# Fitting a nanobody to lipoyl synthase, edit by edit

The surface in question on this lipoyl synthase, from an unclassified Actinomycetota bacterium, combines a helix, a strand beside it and the surrounding loops. It offers greasy side chains, charged ones and stretches of backbone. Our binder is a 116-residue nanobody.

The target sequence: MVKTGFMVGLGETADEVDALLDRLAEVGVDVVTIGQYLRPSSRHLPVVEYVPPQVFAGYASYGEELGLVVVSGPFVRSSFEAEAAYRQALRRKGWGACS

The starting nanobody: EVKLVESGGGLVQPGGSLRLSCAASGSIGDFFIMGWYRQTPGKQRDLVADIAPDGSTKYGDSVKGRFTISRDNTKNTVYLQMNSLKPEDTAVYYCYGLFDGRGVYWGQGTQVTVSS

Structure prediction before any mutation:
């Protein structure tokens, strides 16, 4: 299982995120987390946008059309949450139950 | 935190060449994808090129055959060799990278101007 994650709200567009999801699916990533960038301190990059929750839902829907498991939302922070969602998706498909 | 620093931009005549560099520093871990987008004023950023951990590359249609992306994992750096430059290639070139467990990062951009 190959998993990765990234944060949004740094100036990217939705089309750029969709293109990244395409690329992640192509290179064999299974699970993606997408969260909201929050500025840890004044030494770090500023938040350009607080991405609306419906946009995060759109990223999840798009990634799932590509065969990715996508855990996205403003408060998503952990690949453990993504791994749990991946295992739940396998159970919904019946793969874990038959194996 | 990851920082991306672009270099190598500038002014060049049509038909000329430039080589862009993007160095990743900080707590970078293993990268998943690094590459370049470009933006002309008033337009969205367009993919120029990227490279994945398995060495696979992707190019925008307008640059295929003229640009080559490569990487040096020992320096956490990717390079964009731009040959046969055209006025249409004039843009701000942004490095970007996805780093496992960190997120997606964008550089500040470097100006490339192709003009006689």
């Amino acid at each position: 299982m190959v998993k990765t994650g990234f944060m949004v709200g740094l100036g990217e567009t939705a089309d750029e995120v969709d293109a990244l999801l395409d690329r992640l699916a192509e290179v064999g990533v299974d699970v993606v987390t997408i969260g909201q960038y929050l500025r840890p301190s004044s030494r770090h990059l500023p938040v350009v946008e607080y991405v609306p929750p419906q946009v995060f839902a759109g990223y999840a829907s798009y990634g799932e059309e590509l065969g990715l498991v996508v855990v996205s939302g403003p408060f998503v922070r952990s690949s453990f949450e993504a791994e749990a969602a991946y295992r739940q998706a396998l159970r919904r498909k019946g793969w874990g139950a038959c194996s | 935190e990851v920082k991306l620093v672009e270099s190598g931009g500038g002014l060049v005549q049509p038909g000329g060449s430039l080589r862009l560099s993007c160095a990743a520093s900080g707590s970078i871990g293993d990268f998943f994808i690094m590459g370049w987008y470009r933006q002309t004023p008033g337009k969205q950023r367009d993919l120029v090129a990227d490279i994945a951990p398995d060495g696979s590359t992707k190019y925008g249609d307008s640059v295929k055959g003229r640009f080559t992306i490569s990487r040096d994992n020992t320096k956490n750096t990717v390079y964009l060799q731009m040959n046969s430059l055209k006025p249409e290639d004039t843009a701000v070139y942004y490095c970007y990278g996805l780093f496992d467990g960190r997120g997606v990062y964008w550089g500040q951009g470097t100006q490339v101007t192709v003009s006689s």

Nothing here is measured: the structures are computed, and each change in binding reflects how a model judges that mutant's interface. Residues are numbered sequentially along each chain, without an antibody numbering scheme. Every mutant is built on and compared with the best design so far, called the template.

## 1. I33L and G101F

Problem: The starting nanobody has no reliable docking position, so I33 in CDR1 and G101 in CDR3 have no known partners. Do I33L and G101F make it a weaker predicted binder?

Solution: Yes, a weaker one, and both are dropped. The mutant has no dependable position either, so contacts cannot explain the result.

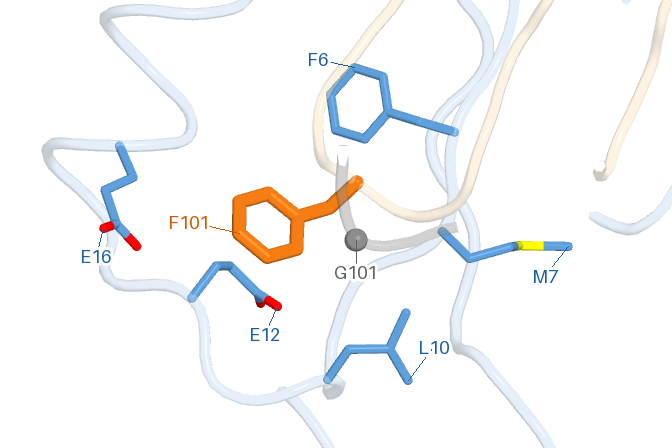
G101F near target F6, M7, L10, E12 and E16, with the old binder laid onto the new pose; the old side chain is gray, the new one orange and the target's residues blue. Here and below, any dashes link polar atoms that lie close in one sampled model; the text goes by what most predictions agree on, which may be fewer bonds.

## 2. S56N and R102E

Problem: S56N puts an amide in CDR2, and R102E reverses a charge in CDR3. Neither old residue has established contacts. What does the pair do to predicted affinity?

Solution: It leaves it about the same. The model still cannot place the nanobody with confidence, and the template stays.

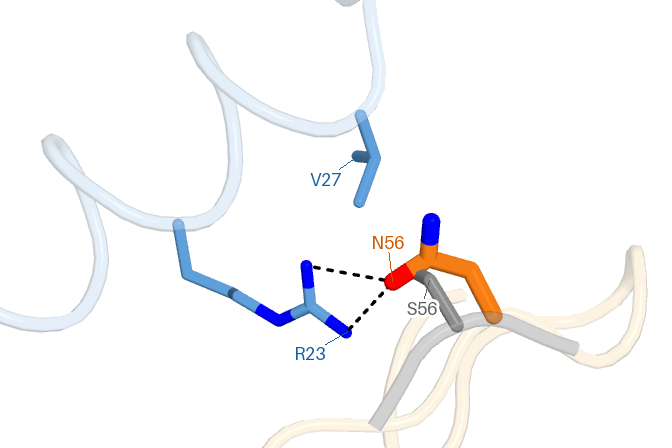
S56N with target R23 and V27.

## 3. F32M, A52W and L98F

Problem: F32M swaps a CDR1 ring for a flexible chain, while A52W and L98F add rings to CDR2 and CDR3. The old residues' partners are again unknown. Would modelled binding suffer?

Solution: Yes, it would, and none is kept. With docking still uncertain, there is no structural explanation to offer.

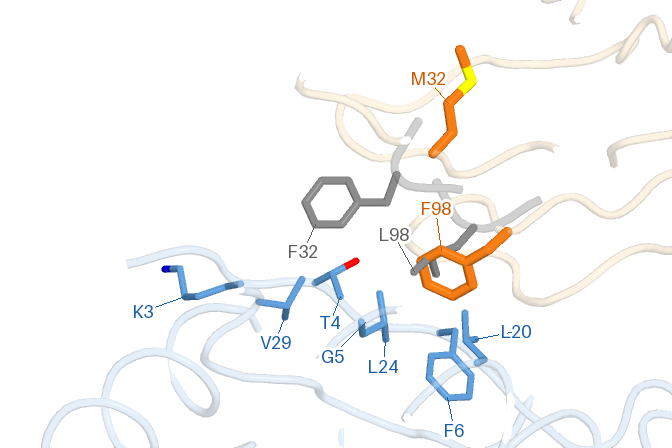
L98F and F32M with target residues including T4, F6, L20, L24 and V29.

## 4. T57I, G101F and G103P

Problem: T57I makes CDR2 greasier, while G101F and G103P replace two flexible CDR3 glycines, all in a template without a settled position. Might this mutant be expected to bind more poorly?

Solution: No, it should bind better, and it becomes the template. A defined interface appears. F101 rests against target K3, T4, G5, S78 and S79, and its backbone hydrogen-bonds to the backbone of target G5. P103 sits against target M7, L10 and Y37, while I57 only grazes target R23.

Replacing glycines may stiffen CDR3 into a shape that suits the target strand. G101F did not achieve this alongside I33L, so the credit goes to the combination.

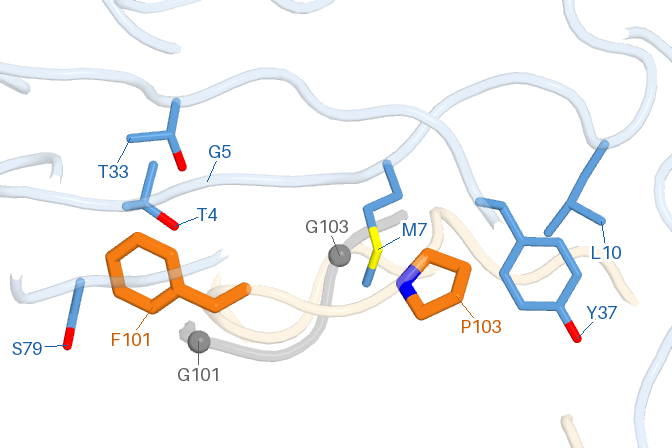
G101F and G103P with target residues including T4, G5, M7, L10, Y37 and S79.

## 5. D54N and P103E

Problem: D54N neutralizes a CDR2 residue that brushes target V27. P103E replaces the proline lying against target M7, L10 and Y37. Is the mutant predicted to bind better?

Solution: No, far worse, and it is discarded. The defined docking is lost. Glutamate 103 is the likelier cause, since it frees the backbone and brings charge to a largely nonpolar patch, though D54N may contribute.

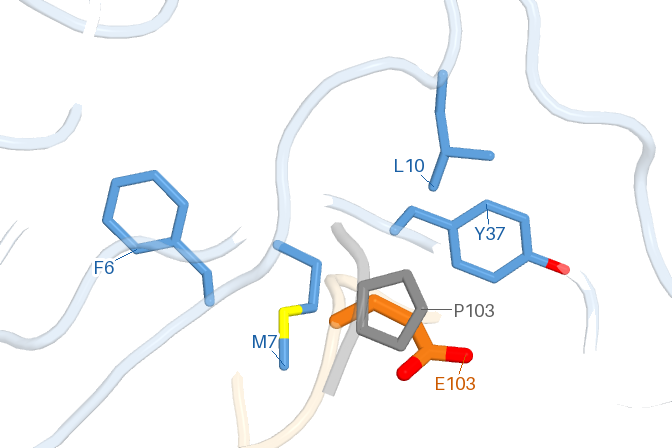
P103E with target F6, M7, L10 and Y37.

## 6. L98D and V104L

Problem: In CDR3, L98 touches target F6 and L20, and V104 touches target F6. Do L98D and V104L give a better or a worse predicted binder?

Solution: A much worse one, so the template holds. The mutant has no trustworthy placement. Burying aspartate against phenylalanine and leucine would strip away its water without supplying a polar partner, which makes L98D the main suspect.

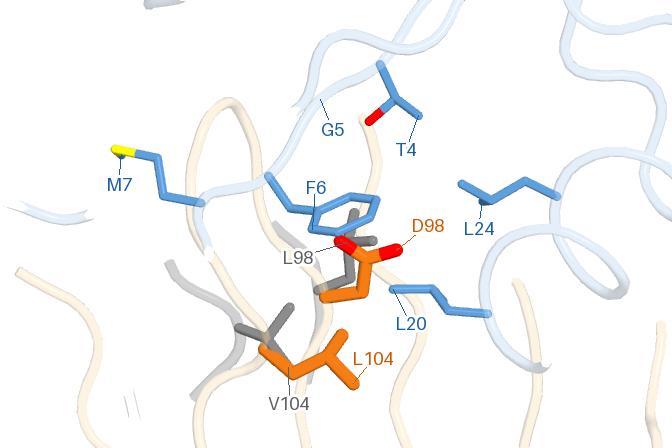
L98D and V104L laid onto the template's pose, with target residues including F6, M7, L20 and L24.

## 7. I33Y and I57L

Problem: I33Y enlarges a CDR1 residue that leans on target R23. I57L reshapes a CDR2 residue that just reaches the same arginine. Is this a weaker binder in the model?

Solution: Yes, far weaker, and neither edit stays. The model no longer settles on a position. Tyrosine may be too bulky beside the target helix, but an effect of I57L cannot be excluded.

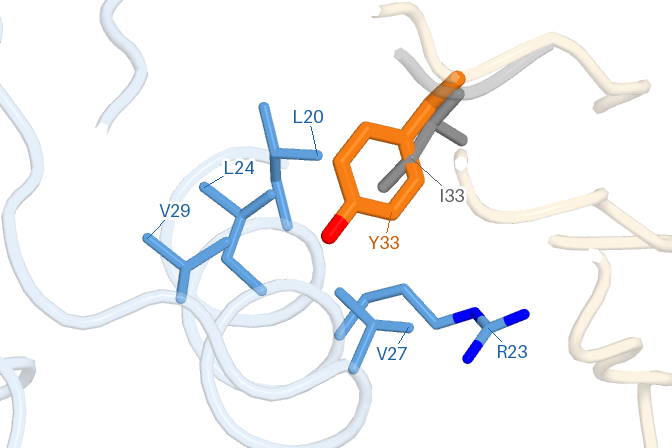
I33Y laid onto the template's pose, with target L20, R23, L24, V27 and V29.

## 8. S56N and V104L

Problem: S56 in CDR2 hydrogen-bonds to target R23 through both backbone and side chain, and V104 lies against target F6. What do S56N and V104L do to computed affinity?

Solution: They raise it, and both enter the template. N56 keeps the bonds to target R23 and also reaches target V27. L104 now meets target L20 and forms a backbone hydrogen bond with the backbone of target M7. Framework W106 gains contact with target E12, while binder I33 loses its hold on target R23.

The slightly longer side chains seem to fill the interface better, though their shares cannot be separated. Leucine is evidently acceptable at 104, which further implicates L98D in mutant 6.

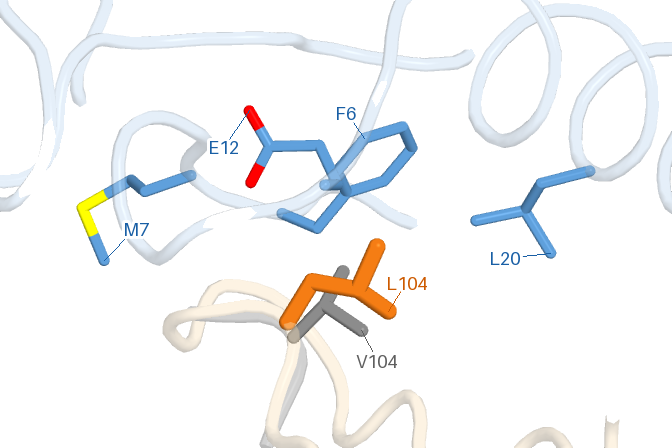
V104L with target F6, M7, E12 and L20.

## 9. D50F and F101W

Problem: D50F replaces a CDR2 aspartate that forms a salt bridge with target R23. F101W enlarges the ring resting on target K3, T4, G5 and S79. Would predicted binding suffer?

Solution: Yes, badly, and the template is unchanged. No reliable docking survives. Either edit could be responsible: phenylalanine cannot pair with arginine's charge as aspartate does, and tryptophan may overfill the space along the strand.

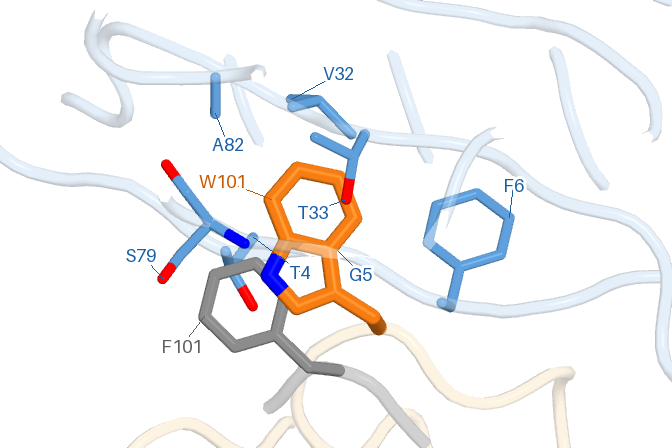
F101W laid onto the template's pose, with target residues including T4, G5, T33 and S79.

## 10. F32W, I57L and L98P

Problem: F32 nestles among target V2, L24, V27 and V29, I57 skims target R23, and L98 contacts target F6, L20 and L24. Should we expect poorer binding from F32W, I57L and L98P?

Solution: Yes, much poorer binding is expected, and all three are rejected. W32 makes no consistent contact, P98 retains only target L20, and L57 still skims the arginine. Binder L104 picks up target F6 and E12, apparently too little compensation. Tryptophan probably fits the hydrophobic patch poorly, and proline lacks leucine's reach.

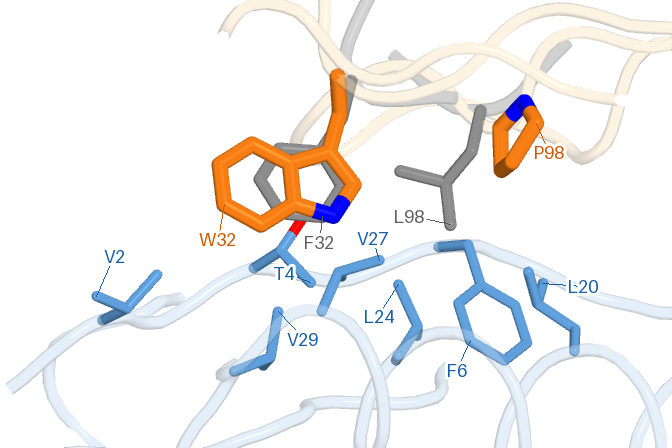
F32W and L98P with target V2, T4, F6, L20, L24, V27 and V29.

## 11. F101G and Y105Q

Problem: F101G removes the ring lying on target K3, T4, G5 and S79. Y105Q replaces a CDR3 tyrosine that touches target L45. Does the model expect better binding?

Solution: No, worse, so F101 and Y105 remain. G101 preserves the backbone bond to target G5 but loses the packing, and Q105 hardly reaches target L45. Binder F32 shifts from target L24 and V27 toward T4. Binder I33 regains target R23, and binder D100 bonds to the backbone of target G5.

Backbone pairing thus survives without the two rings, whose likely role is to bury additional surface.

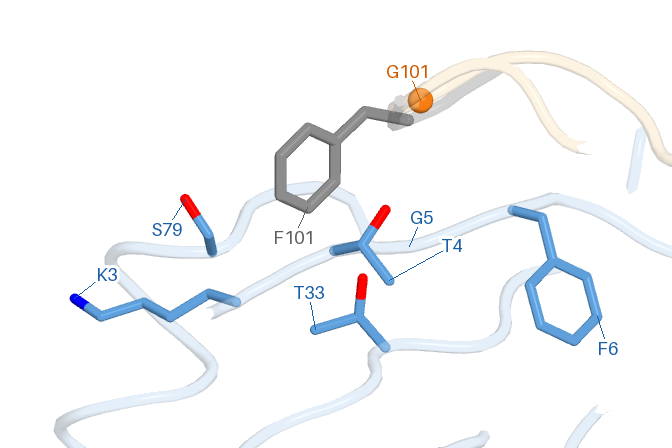
F101G with target K3, T4, G5, F6, T33 and S79.

## 12. I33L and A52V

Problem: I33 makes only glancing contact with target L20, R23 and L24, as does A52 in CDR2 with target V27. Do I33L and A52V make a better or a worse binder in the model?

Solution: A better one, which becomes the template. L33 settles against target L20, while V52 still only brushes target V27. Binder F32 trades target V27 for T4.

Leucine branches farther from the backbone than isoleucine, which may help it reach the helix, though A52V could also matter. I33L was part of the weaker mutant 1, so its value may depend on an interface already being in place.

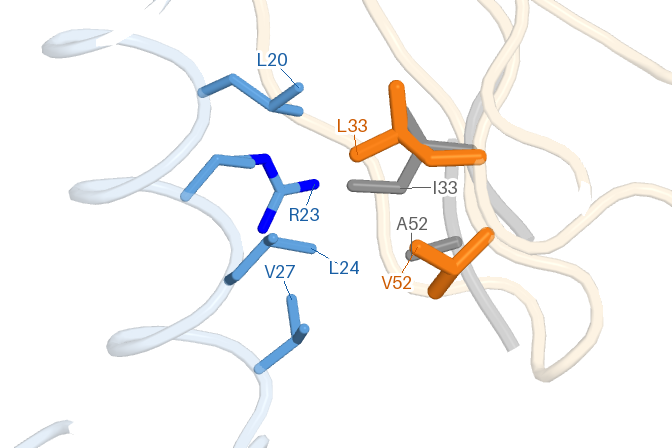
I33L and A52V with target L20, R23, L24 and V27.

## 13. I57E and P103W

Problem: I57E puts a charge on a residue at the fringe of target R23. P103W replaces the proline that now touches target M7 and Y37. Is the predicted binding weaker?

Solution: Yes, far weaker, and both are left behind. W103 touches the same residues as proline, and E57 forms no salt bridge. Elsewhere, binder N56 gains a backbone bond to target R23 but loses target V27. Binder E1 leaves target H44, and binder L98 leaves target F6.

These scattered losses suggest a shifted fit, perhaps because proline was holding CDR3 in shape.

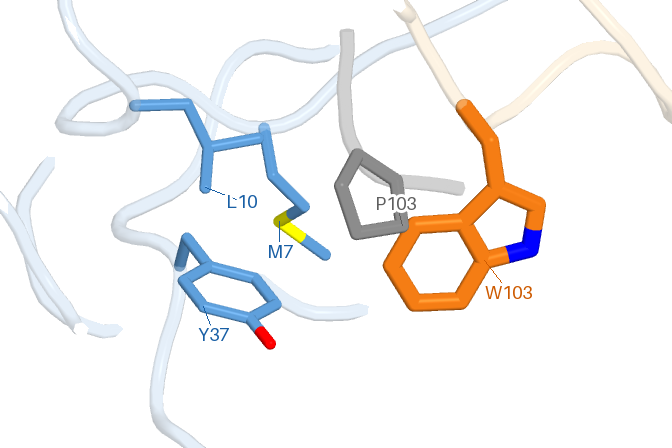
P103W with target M7, L10 and Y37.

## 14. K58D and P103L

Problem: K58 in CDR2 lies along target R23 and forms a salt bridge with target E26, while P103 rests on target M7 and Y37. What do K58D and P103L do to predicted affinity?

Solution: They reduce it sharply, and the template stands. Docking becomes uncertain again. Aspartate 58 would be expected to repel target E26, and leucine, though nonpolar, cannot constrain the backbone as proline does. Either could explain the loss.

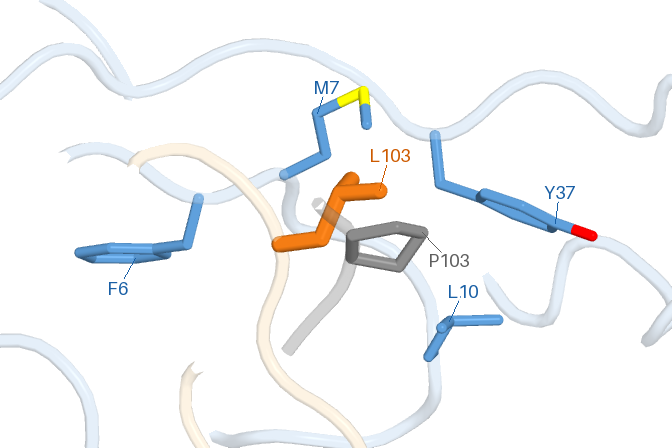
P103L laid onto the template's pose, with target F6, M7, L10 and Y37.

## 15. L33I and F99R

Problem: L33I restores isoleucine where leucine meets target L20. F99R puts a charge on a CDR3 residue that only grazes target G5. Would computed binding suffer?

Solution: Yes, greatly, so neither is adopted. I33 returns to glancing contacts, and R99 still just grazes target G5. Binder F32 gives up target V2 and T4 for V27, and binder N56 gains a backbone bond to target R23.

Looser CDR1 packing may contribute, but the contacts do not account for so large a drop. F99 might help support its own loop.

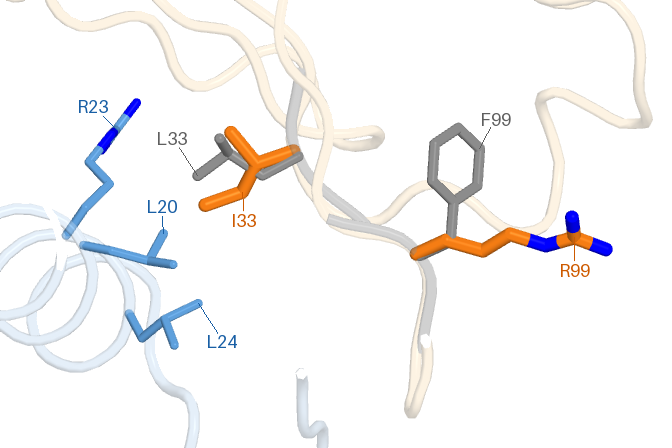
L33I and F99R with target L20, R23 and L24.

## 16. F32S, K58T and Y105V

Problem: F32 contacts target V2, T4, L24 and V29, K58 pairs with target E26, and Y105 touches target L45. Might F32S, K58T and Y105V be expected to weaken binding?

Solution: Yes, poorer binding is expected, and the template is retained. S32 and V105 have no lasting contacts. T58 touches and hydrogen-bonds to target R23, but the salt bridge is gone. Binder E1 loses target H44, and binder R45 loses its bond to the backbone of target G11.

Binder F31 moves onto target T4, L24 and V27, which may cushion the loss and suggests that this patch suits a phenylalanine.

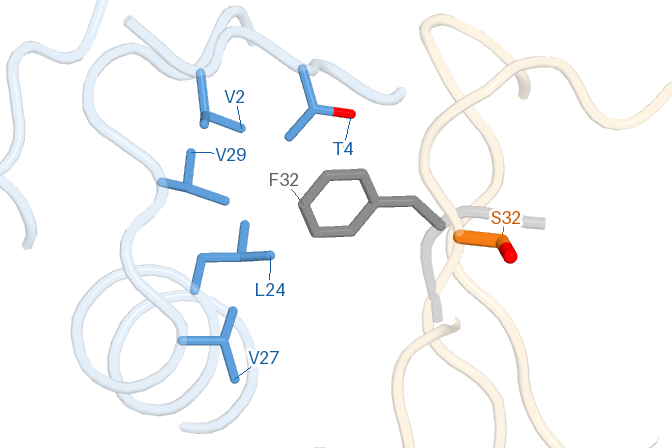
F32S with target V2, T4, L24, V27 and V29.

## What this target wants

The best design is mutant 12, carrying I33L, A52V, S56N, T57I, G101F, G103P and V104L. It is predicted to bind far better than the starting nanobody, with a moderately confident interface.

Its sequence: EVKLVESGGGLVQPGGSLRLSCAASGSIGDFFLMGWYRQTPGKQRDLVADIVPDGNIKYGDSVKGRFTISRDNTKNTVYLQMNSLKPEDTAVYYCYGLFDFRPLYWGQGTQVTVSS

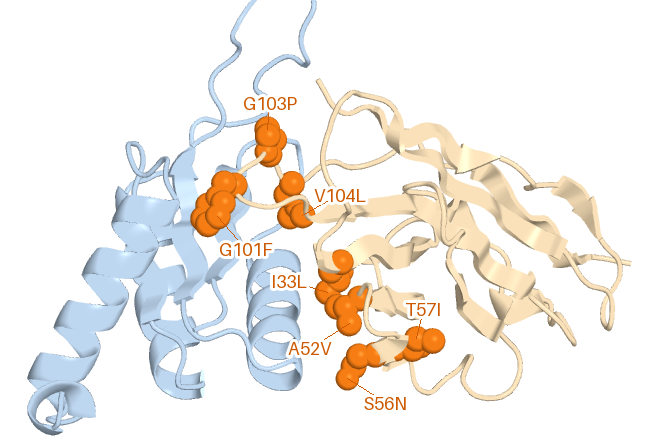
The final complex, with the target pale blue, the binder pale orange and the side chains that differ from the start as orange spheres.

Because the edits came in groups, individual preferences are inferences. Above all, the predictions favor a CDR3 that pairs with the target strand, through backbone bonds from F101 to target G5 and from R102 and L104 to target M7. They favor phenylalanine at 101, proline at 103 against target M7 and Y37, and tyrosine at 105 against target L45.

The target's hydrophobic patch appears to want closely fitted nonpolar side chains. Binder F32 covers target V2, L24 and V29, and leucines at 33, 98 and 104 converge on target L20, with L98 also reaching target F6 and L24.

The charged residues call for complementary partners. Binder D50 and N56 engage target R23, binder K58 pairs with target E26, and framework R45 pairs with target E16, which framework Y37 and W106 also contact.

The predictions argue against charge at binder positions 98, 99 or 103, oversized rings at 32, 33 or 101, small replacements for the interface aromatics, and breaking the CDR2 salt bridges. Every mutant that replaces P103 is predicted to bind far worse, so that proline is best left in place.